Interviewer: The surface the binder covers belongs to a HEPN domain-containing protein from Micrococcales. It brings together the first few residues of the chain, a proline-containing stretch further along, and the last helix with the tail that follows. All structures and binding outcomes discussed here are computed; none has been measured. The target reads: MSPWAQGITTVDTLVGQGQLERVPVNADAAASMIAQARRHLVSAETLAPSDVVLAYDALHAANRKALTAVLLAQGLRPTRAGGHTAVHEAARAQLDPPLGKVVAPYSRIRRIRNAGDYLDDITSTTEDVLADLPLCRAIVDAAAKVLGHMPPY
The starting binder, a minibinder of 94 residues, reads: SLFDSENYAYAIRITPLAGGMLRVILAEKGEKDPEEHGIVVETSKEVFEEEKEKNRDFFAKNSEISEDGLIIYFKKDASLAKLQNFLMTLLMKS

The two are predicted to dock like this:
């Protein structure tokens, strides 16, 4: 079976630039990463009333692990050089369409998490976390749903 | 048969399931084990027919009945990315 064809030029570029690397396909590891993402969503909901900064850390971690699981199921892994940017770029190239709207919140959630990590003054509220939670759950659910349906790289 | 075999690298195989559902498999033509080696999605007959109609221009007119179900072919200018996108759309609407 040929690799997943949508976005293949982008994935080839990221691999050639050392932002993604080829690894053996491990379906169990990909499924485990989805399970971790779901636990992070639970943590974010629990933290929302008391620690908004850490709640957004958990939301971003859930999103990143969900999209990383899609890559792992294809025999791909982000490198240190690629980081979270390579994960998002590959996901957009491979999944949009039809999942562009579902994945779109990824960048905004990452930026909010980054502000909390590097700035003392975060303006996000409990209500913001709770409003973003279903958007992050949708990313995790979509990743879980496509898992195993995309031929490996 | 009713198709030009040299012009179709991939085909969709459709098997009915309970509850108005379909198993839809994209595989290379001639694949011996399409359920293991193809892209397999399950969707409703309603969603499948809606999406097929939206994309009618890249499906061939001919089809074939086999022991594994209905086989639908693509025009020779269809791309694998479009076929995979079609299946992902079925998956996400299921």
């Amino acid at each position: 079976m040929s690799p997943w064809a949508q976005g293949i030029t982008t994935v080839d570029t990221l691999v050639g630039q050392g932002q993604l690397e080829r690894v053996p396909v491990n379906a169990d590891a990909a499924a485990s990463m989805i399970a971790q993402a779901r636990r992070h969503l639970v943590s974010a909901e629990t933290l929302a009333p008391s620690d908004v900064v850490l709640a957004y850390d958990a939301l971003h971690a859930a999103n990143r692990k969900a999209l990383t699981a899609v890559l792992l199921a294809q025999g791909l892994r982000p490198t240190r050089a690629g980081g979270h940017t390579a994960v998002h770029e590959a996901a957009r190239a491979q999944l949009d369409p039809p999942l562009g709207k579902v994945v779109a919140p990824y960048s905004r959630i990452r930026r909010i998490r980054n502000a909390g990590d590097y700035l003392d003054d975060i303006t996000s509220t409990t209500e913001d976390v709770l409003a973003d939670l279903p958007l992050c759950r949708a990313i995790v659910d979509a990743a879980a749903k496509v898992l195993g349906h995309m031929p490996p790289y | 048969s009713l198709f030009d075999s040299e012009n179709y690298a991939y085909a969709i195989r459709i098997t009915p399931l309970a509850g108005g559902m379909l198993r839809v498999i994209l595989a290379e033509k001639g694949e011996k084990d399409p359920e293991e080696h193809g892209i397999v999605v399950e969707t409703s007959k309603e969603v499948f027919e809606e999406e097929k109609e939206k994309n009618r221009d890249f499906f061939a007119k001919n089809s074939e009945i086999s022991e594994d179900g209905l086989i639908i072919y693509f025009k020779k200018d269809a791309s694998l990315a479009k076929l995979q996108n079609f299946l992902m759309t079925l998956l996400m609407k299921s």
How does that binder sit on this surface?

Designer: Mostly through its second helix. The binder's L80, A81, Q84 and N85 meet the target's opening segment, around A5 and Q6, and N85 also reaches P97. One turn on, M88 packs among the target's W4, L95, P98, V146 and M150, while L91 and M92 cover K145 and its neighbors. Strand 3 adds I39, against the target's W4 and P151, and V40, whose backbone H-bonds to H149.

Interviewer: Step one is I39→R, on strand 3. Does it reduce the binder's predicted affinity for the target?

Designer: Yes, the prediction is that it reduces it. I39 is a greasy side chain resting on the target's W4 and P151. The model can't place R39 reliably, so its new contacts are unreadable. The likely problem is a positive charge where a hydrophobic surface was being covered. The parent sequence stays as it was.

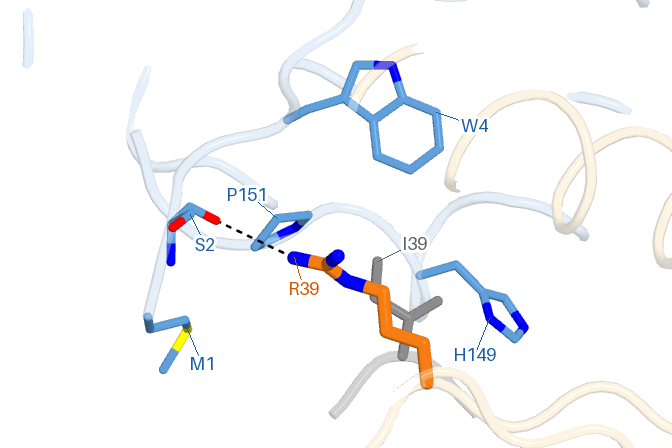
I39→R on the binder, with the old side chain in gray, the new one in orange and the target's M1, S2, W4, H149 and P151 in blue. The close-ups each come from a single predicted structure, whose polar contacts are dashed; a bond that most other predictions lack is treated as absent in the text.

Interviewer: Next, M88→W, in the middle of helix 2. Should I prioritize it when choosing which binders to make?

Designer: No, deprioritize it; predicted binding falls. M88 touches five target residues: W4, L95, P98, V146 and M150. W88 has no dependable position in the model. Tryptophan is hydrophobic too, so I suspect its size: the space between those residues may not hold so large a ring system. I keep M88.

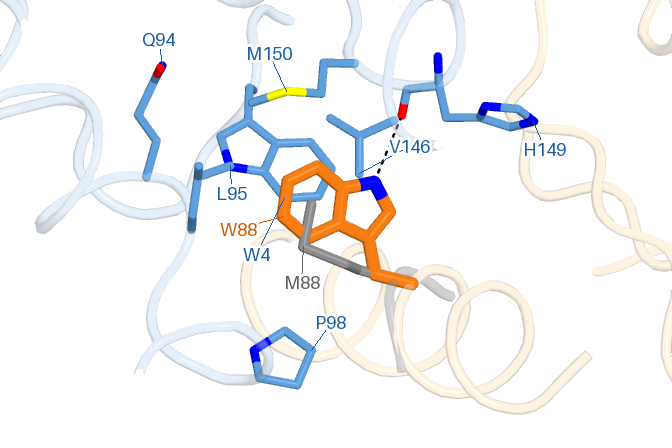
M88→W on the binder, with the target's W4, Q94, L95, P98, V146, H149 and M150.

Interviewer: Then L91→M, one turn further along the helix. Good or bad for predicted binding?

Designer: Bad, by the prediction. L91 packs on the target's K145, V146 and H149, and its backbone H-bonds to K145. Where M91 would go is uncertain. Both side chains are hydrophobic, so the difference is probably shape: methionine is longer and unbranched. L91 stays.

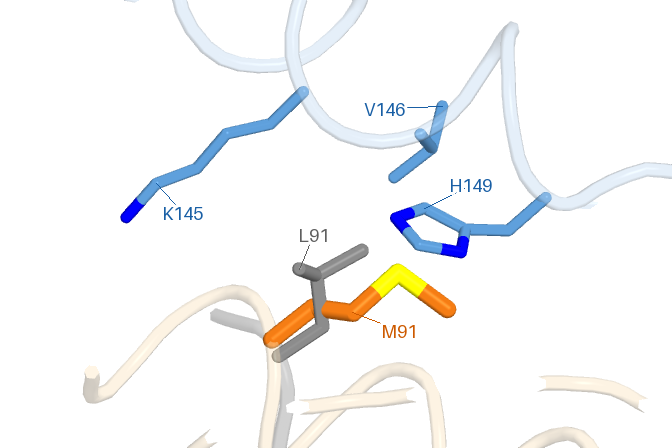
L91→M on the binder, with the target's K145, V146 and H149.

Interviewer: A double swap now: Q84→R with M88→S. With this variant, does the binder become less sticky toward the target, as predicted?

Designer: Yes, much less sticky in the prediction. Q84 packs on the target's W4 and A5, and its side chain H-bonds to the backbone of A5; M88 fills the hydrophobic patch beside it. Neither replacement settles into a trustworthy pose. Small, polar S88 probably leaves that patch poorly filled, but the swaps come together, so the blame can't be divided. The parent sequence is unchanged.

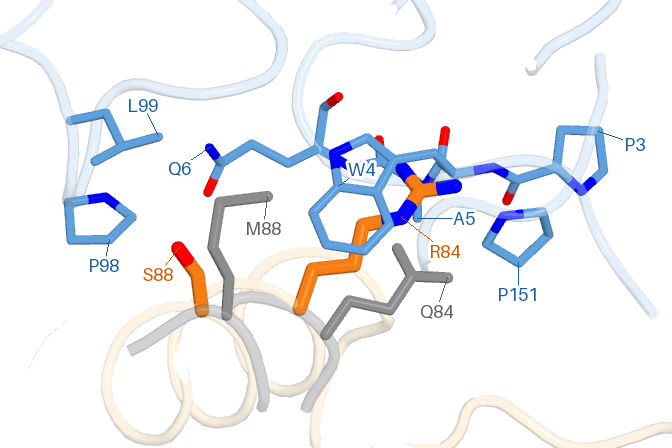
M88→S and Q84→R laid onto the earlier design's pose, with the target's P3, W4, A5, Q6, P98, L99 and P151.

Interviewer: Another pair: M88→L and M92→I. Does it reduce predicted binding to the target?

Designer: No, it increases it, and by a large margin in the prediction. L88 keeps W4, L95, P98 and V146 but gives up M150. I92 keeps L99 but no longer packs on A142 or K145, and the binder's Y10 loses its H-bond to S2. So the contacts shrink, and they don't explain the gain. Both new residues do stay hydrophobic, as this surface seems to ask. Which swap matters more is unknown. Both carry forward: the parent sequence now has L88 and I92.

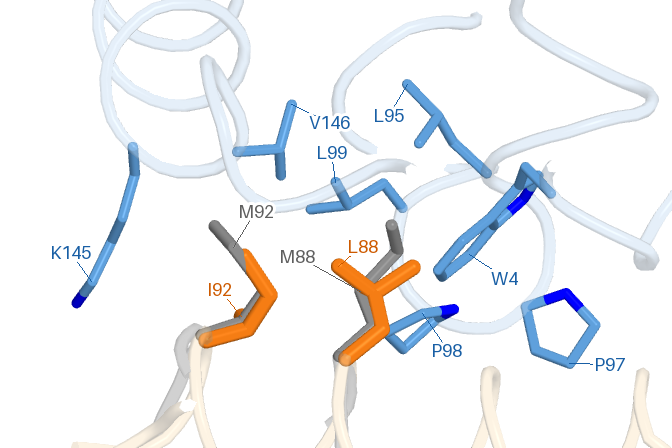
M88→L and M92→I on the binder, with the target's W4, L95, P97, P98, L99, K145 and V146.

Interviewer: On that new parent, E28→L on strand 2 together with Q84→R. Does this pair reduce the predicted affinity?

Designer: Yes, it cuts it heavily, according to the prediction. E28 only grazes the target's M1 and S2, whereas Q84 packs on W4 and A5 and H-bonds to the backbone of A5. The new side chains can't be located with confidence. Losing Q84's compact, uncharged fit is my likelier suspect, though E28→L isn't cleared. Neither swap is kept.

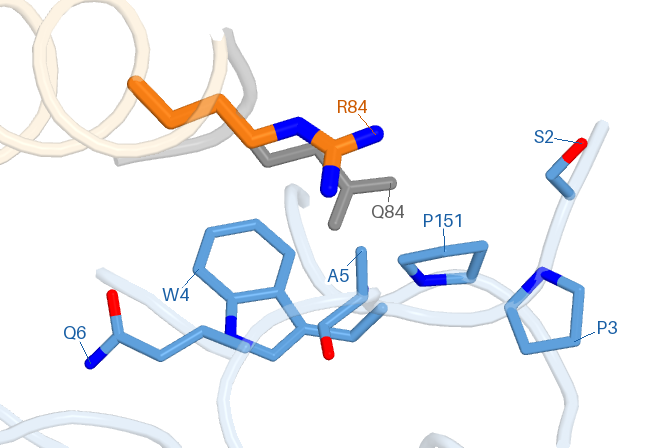
Q84→R on the binder, with the target's S2, P3, W4, A5, Q6 and P151.

Interviewer: T89→A and S94→Y, towards the end of the binder. Should I prioritize them?

Designer: No, deprioritize them; the predicted drop in binding is large. T89 makes only slight contact with P98, and S94 H-bonds to K145 through its backbone. The model is unsure of both replacements. A bulky tyrosine may disturb the chain end that makes that bond, but nothing separates its effect from that of A89. T89 and S94 remain.

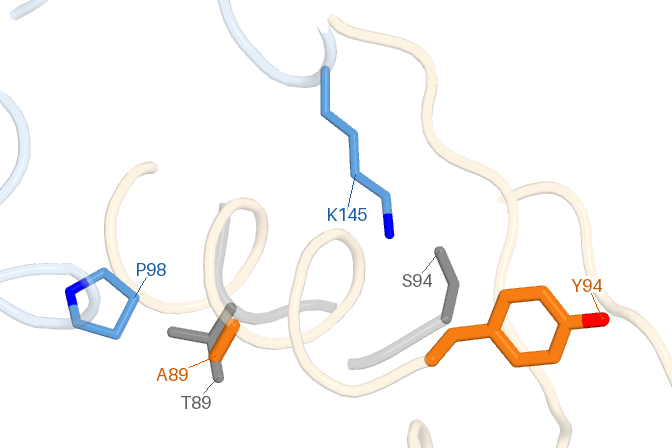
S94→Y and T89→A on the binder, with the target's P98 and K145.

Interviewer: L80→F and L91→Y, both on helix 2. Good or bad for predicted binding?

Designer: Bad, and the predicted loss is large. L80 packs on the target's A5, and L91 on K145, V146 and H149. Neither aromatic replacement gets a clear placement. Two larger rings may simply be too big for sites that leucine fills, though the pair doesn't say which one hurts more. Both leucines stay.

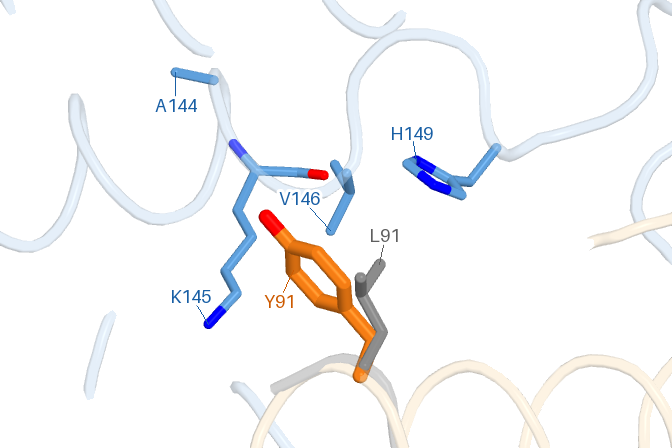
L91→Y laid onto the earlier design's pose, with the target's A144, K145, V146 and H149.

Interviewer: A27→V on strand 2 with N85→S on helix 2. Does the binder become less sticky toward the target in the prediction?

Designer: Yes, it is predicted to be less sticky. S85 still packs on P97 and H-bonds to its backbone, but N85's H-bond to Q6 is gone, perhaps because serine is shorter. A27 had only a slight touch on M1, and V27 has no lasting contact. Q84 gains an H-bond to the backbone of Q6 and T89 now packs on P98, yet these don't rescue the pair. The parent sequence holds.

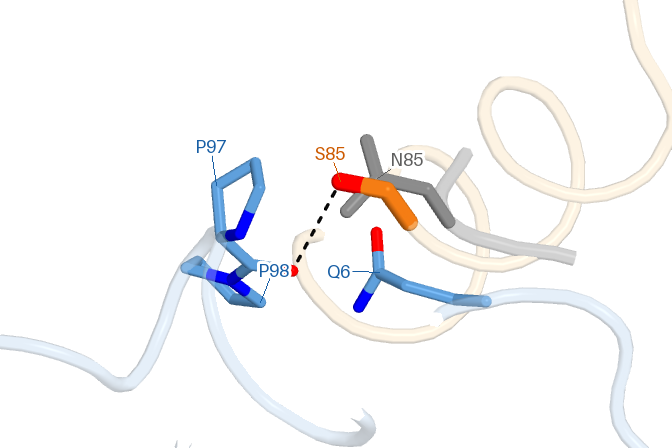
N85→S on the binder, with the target's Q6, P97 and P98.

Interviewer: S79→D, in the loop just before helix 2. Does it reduce predicted binding?

Designer: Yes, the prediction has it reducing binding. Neither S79 nor D79 has a steady contact with the target, so the interface doesn't explain the loss. The swap does add a negative charge, but how that would matter is unclear. S79 stays.

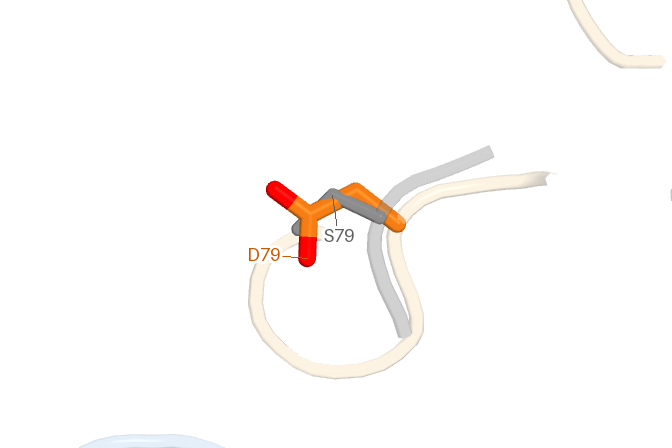
S79→D on the binder; no target residue is close enough to be drawn.

Interviewer: L88→I with L91→F. Does this pair reduce the predicted affinity?

Designer: Yes, sharply, in the prediction. L88 packs on W4, L95, P98 and V146, and L91 on K145, V146 and H149. The model commits to no position for I88 or F91. Both are still hydrophobic, so greasiness alone seems not to be enough; size and shape probably count. Neither swap can be judged separately, and neither is kept.

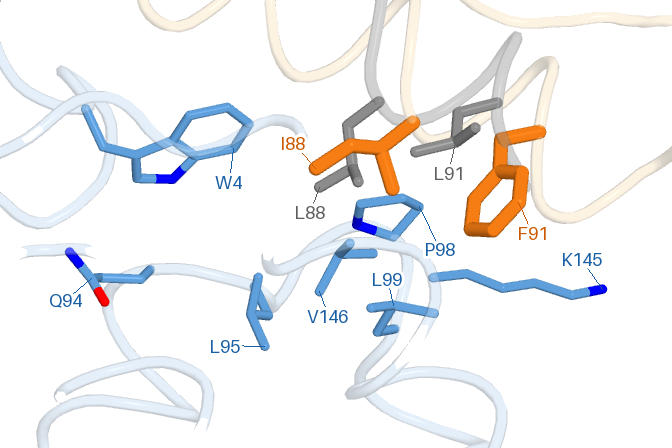
L88→I and L91→F on the binder, with the target's W4, Q94, L95, P98, L99, K145 and V146.

Interviewer: L91→V, by itself. Should I prioritize it?

Designer: No, deprioritize it; binding is predicted to fall a long way. V91 still packs on K145 and H149, but it loses V146 and the backbone H-bond to K145. The binder's V41 picks up H149, which doesn't make up for it. Valine is smaller than leucine and probably falls short here. L91 stays.

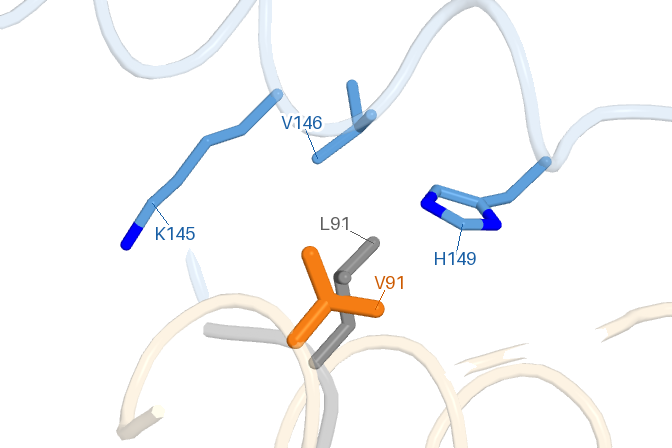
L91→V on the binder, with the target's K145, V146 and H149.

Interviewer: L88→F, also by itself. Good or bad for predicted binding?

Designer: Bad, in the prediction, even though the contacts look richer. F88 keeps W4, L95, P98 and V146 and adds L99, while I92 gains a backbone H-bond to K145. The contacts therefore don't account for the loss. An aromatic ring may be too large to sit comfortably here. L88 remains.

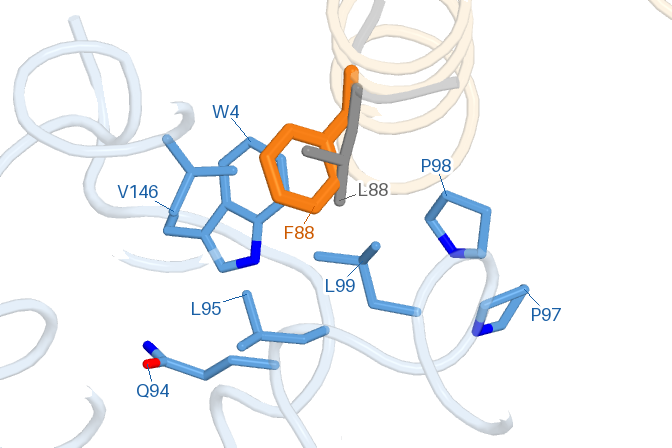
L88→F on the binder, with the target's W4, Q94, L95, P97, P98, L99 and V146.

Interviewer: E64→V, on strand 4. Does the binder become less sticky in the prediction?

Designer: No, about equally sticky, as predicted. Neither E64 nor V64 has a steady target contact, which probably explains why trading a charge for a hydrophobic side chain changes so little. With no gain, the parent sequence keeps E64.

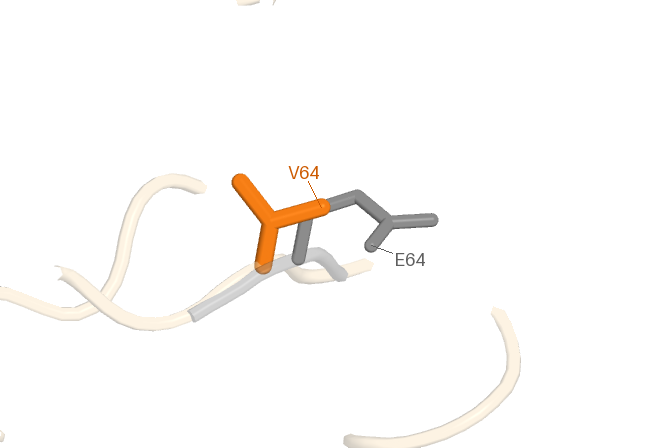
E64→V on the binder; no target residue is close enough to be drawn.

Interviewer: T89→I, on helix 2. Does it reduce predicted binding?

Designer: No, it increases it, a plain gain in the prediction. T89 only brushes P98; I89 packs on it. L88 loses its contact with V146, but the exchange still comes out ahead. Isoleucine is larger and more hydrophobic than threonine, which likely suits a proline surface. I89 joins L88 and I92 in the parent sequence.

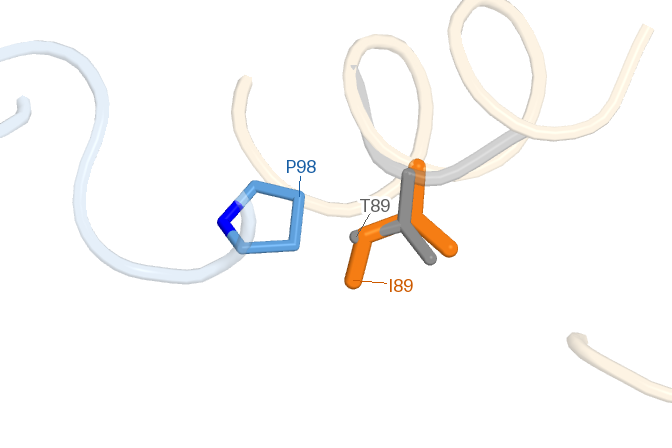
T89→I on the binder, with the target's P98.

Interviewer: L83→I and L87→M, on the same helix. Do they reduce the predicted affinity?

Designer: No, the prediction leaves it about as it is. None of these side chains, old or new, has a steady target contact, which probably explains the small effect. Y10 regains its H-bond to S2 and N85 packs on Q6, with no visible benefit. The parent sequence keeps both leucines.

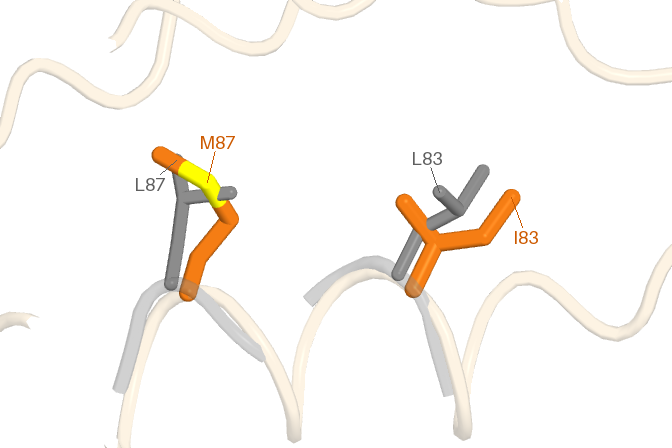
L83→I and L87→M on the binder; no target residue is close enough to be drawn.

Interviewer: L26→I, on strand 2. Should I prioritize it?

Designer: No, deprioritize it; predicted binding falls a long way. Yet I26 packs on M1, which L26 barely reached, and I39 gains M1 as well. The contacts point the other way from the outcome and don't explain it. L26 stays.

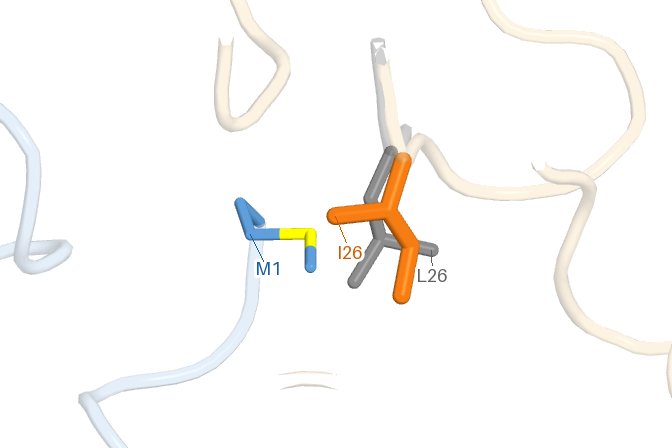
L26→I on the binder, with the target's M1.

Interviewer: So where does the design end up?

Designer: The best design is the parent sequence with M88→L, T89→I and M92→I, predicted to bind far better than the starting one. It reads: SLFDSENYAYAIRITPLAGGMLRVILAEKGEKDPEEHGIVVETSKEVFEEEKEKNRDFFAKNSEISEDGLIIYFKKDASLAKLQNFLLILLIKS

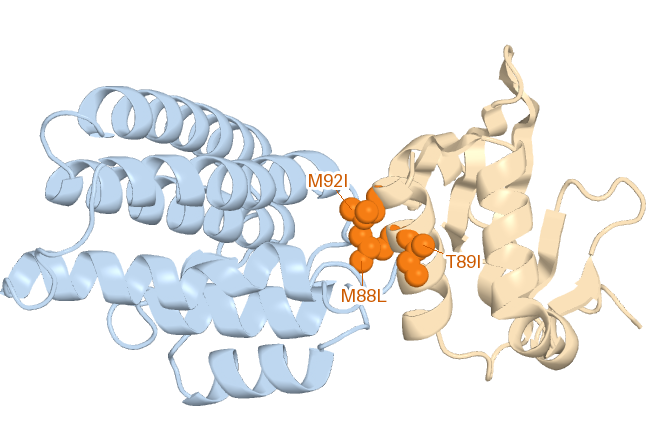
The whole final complex, with the target in pale blue, the binder in pale orange and the side chains that differ from the start as orange spheres.

Interviewer: What does this target want from a binder?

Designer: The predictions favor a helix with a hydrophobic face and a few well-placed polar groups. At 88, facing W4, L95 and P98, they favor leucine: phenylalanine and tryptophan each lose alone, and serine and isoleucine lose only in company. At 91, against K145, V146 and H149, leucine again; methionine and valine both fail alone. Isoleucine suits 89, over P98. It also seems to suit 92, over L99, but it arrives there with L88, so its share is uncertain.

At the target's opening segment, keep L80 and A81 against A5, Q84 for its H-bond to the backbone of A5, and N85 for Q6 and P97. Arginine at 84 and serine at 85 appear only in losing pairs, so those warnings are tentative. On strand 3, keep 39 hydrophobic and avoid a positive charge there.

Don't chase contacts for their own sake: F88 and I26 both gain some and are still predicted to lose. Nor is a position free just because it sits away from the target. E64 tolerates its swap, but S79 doesn't.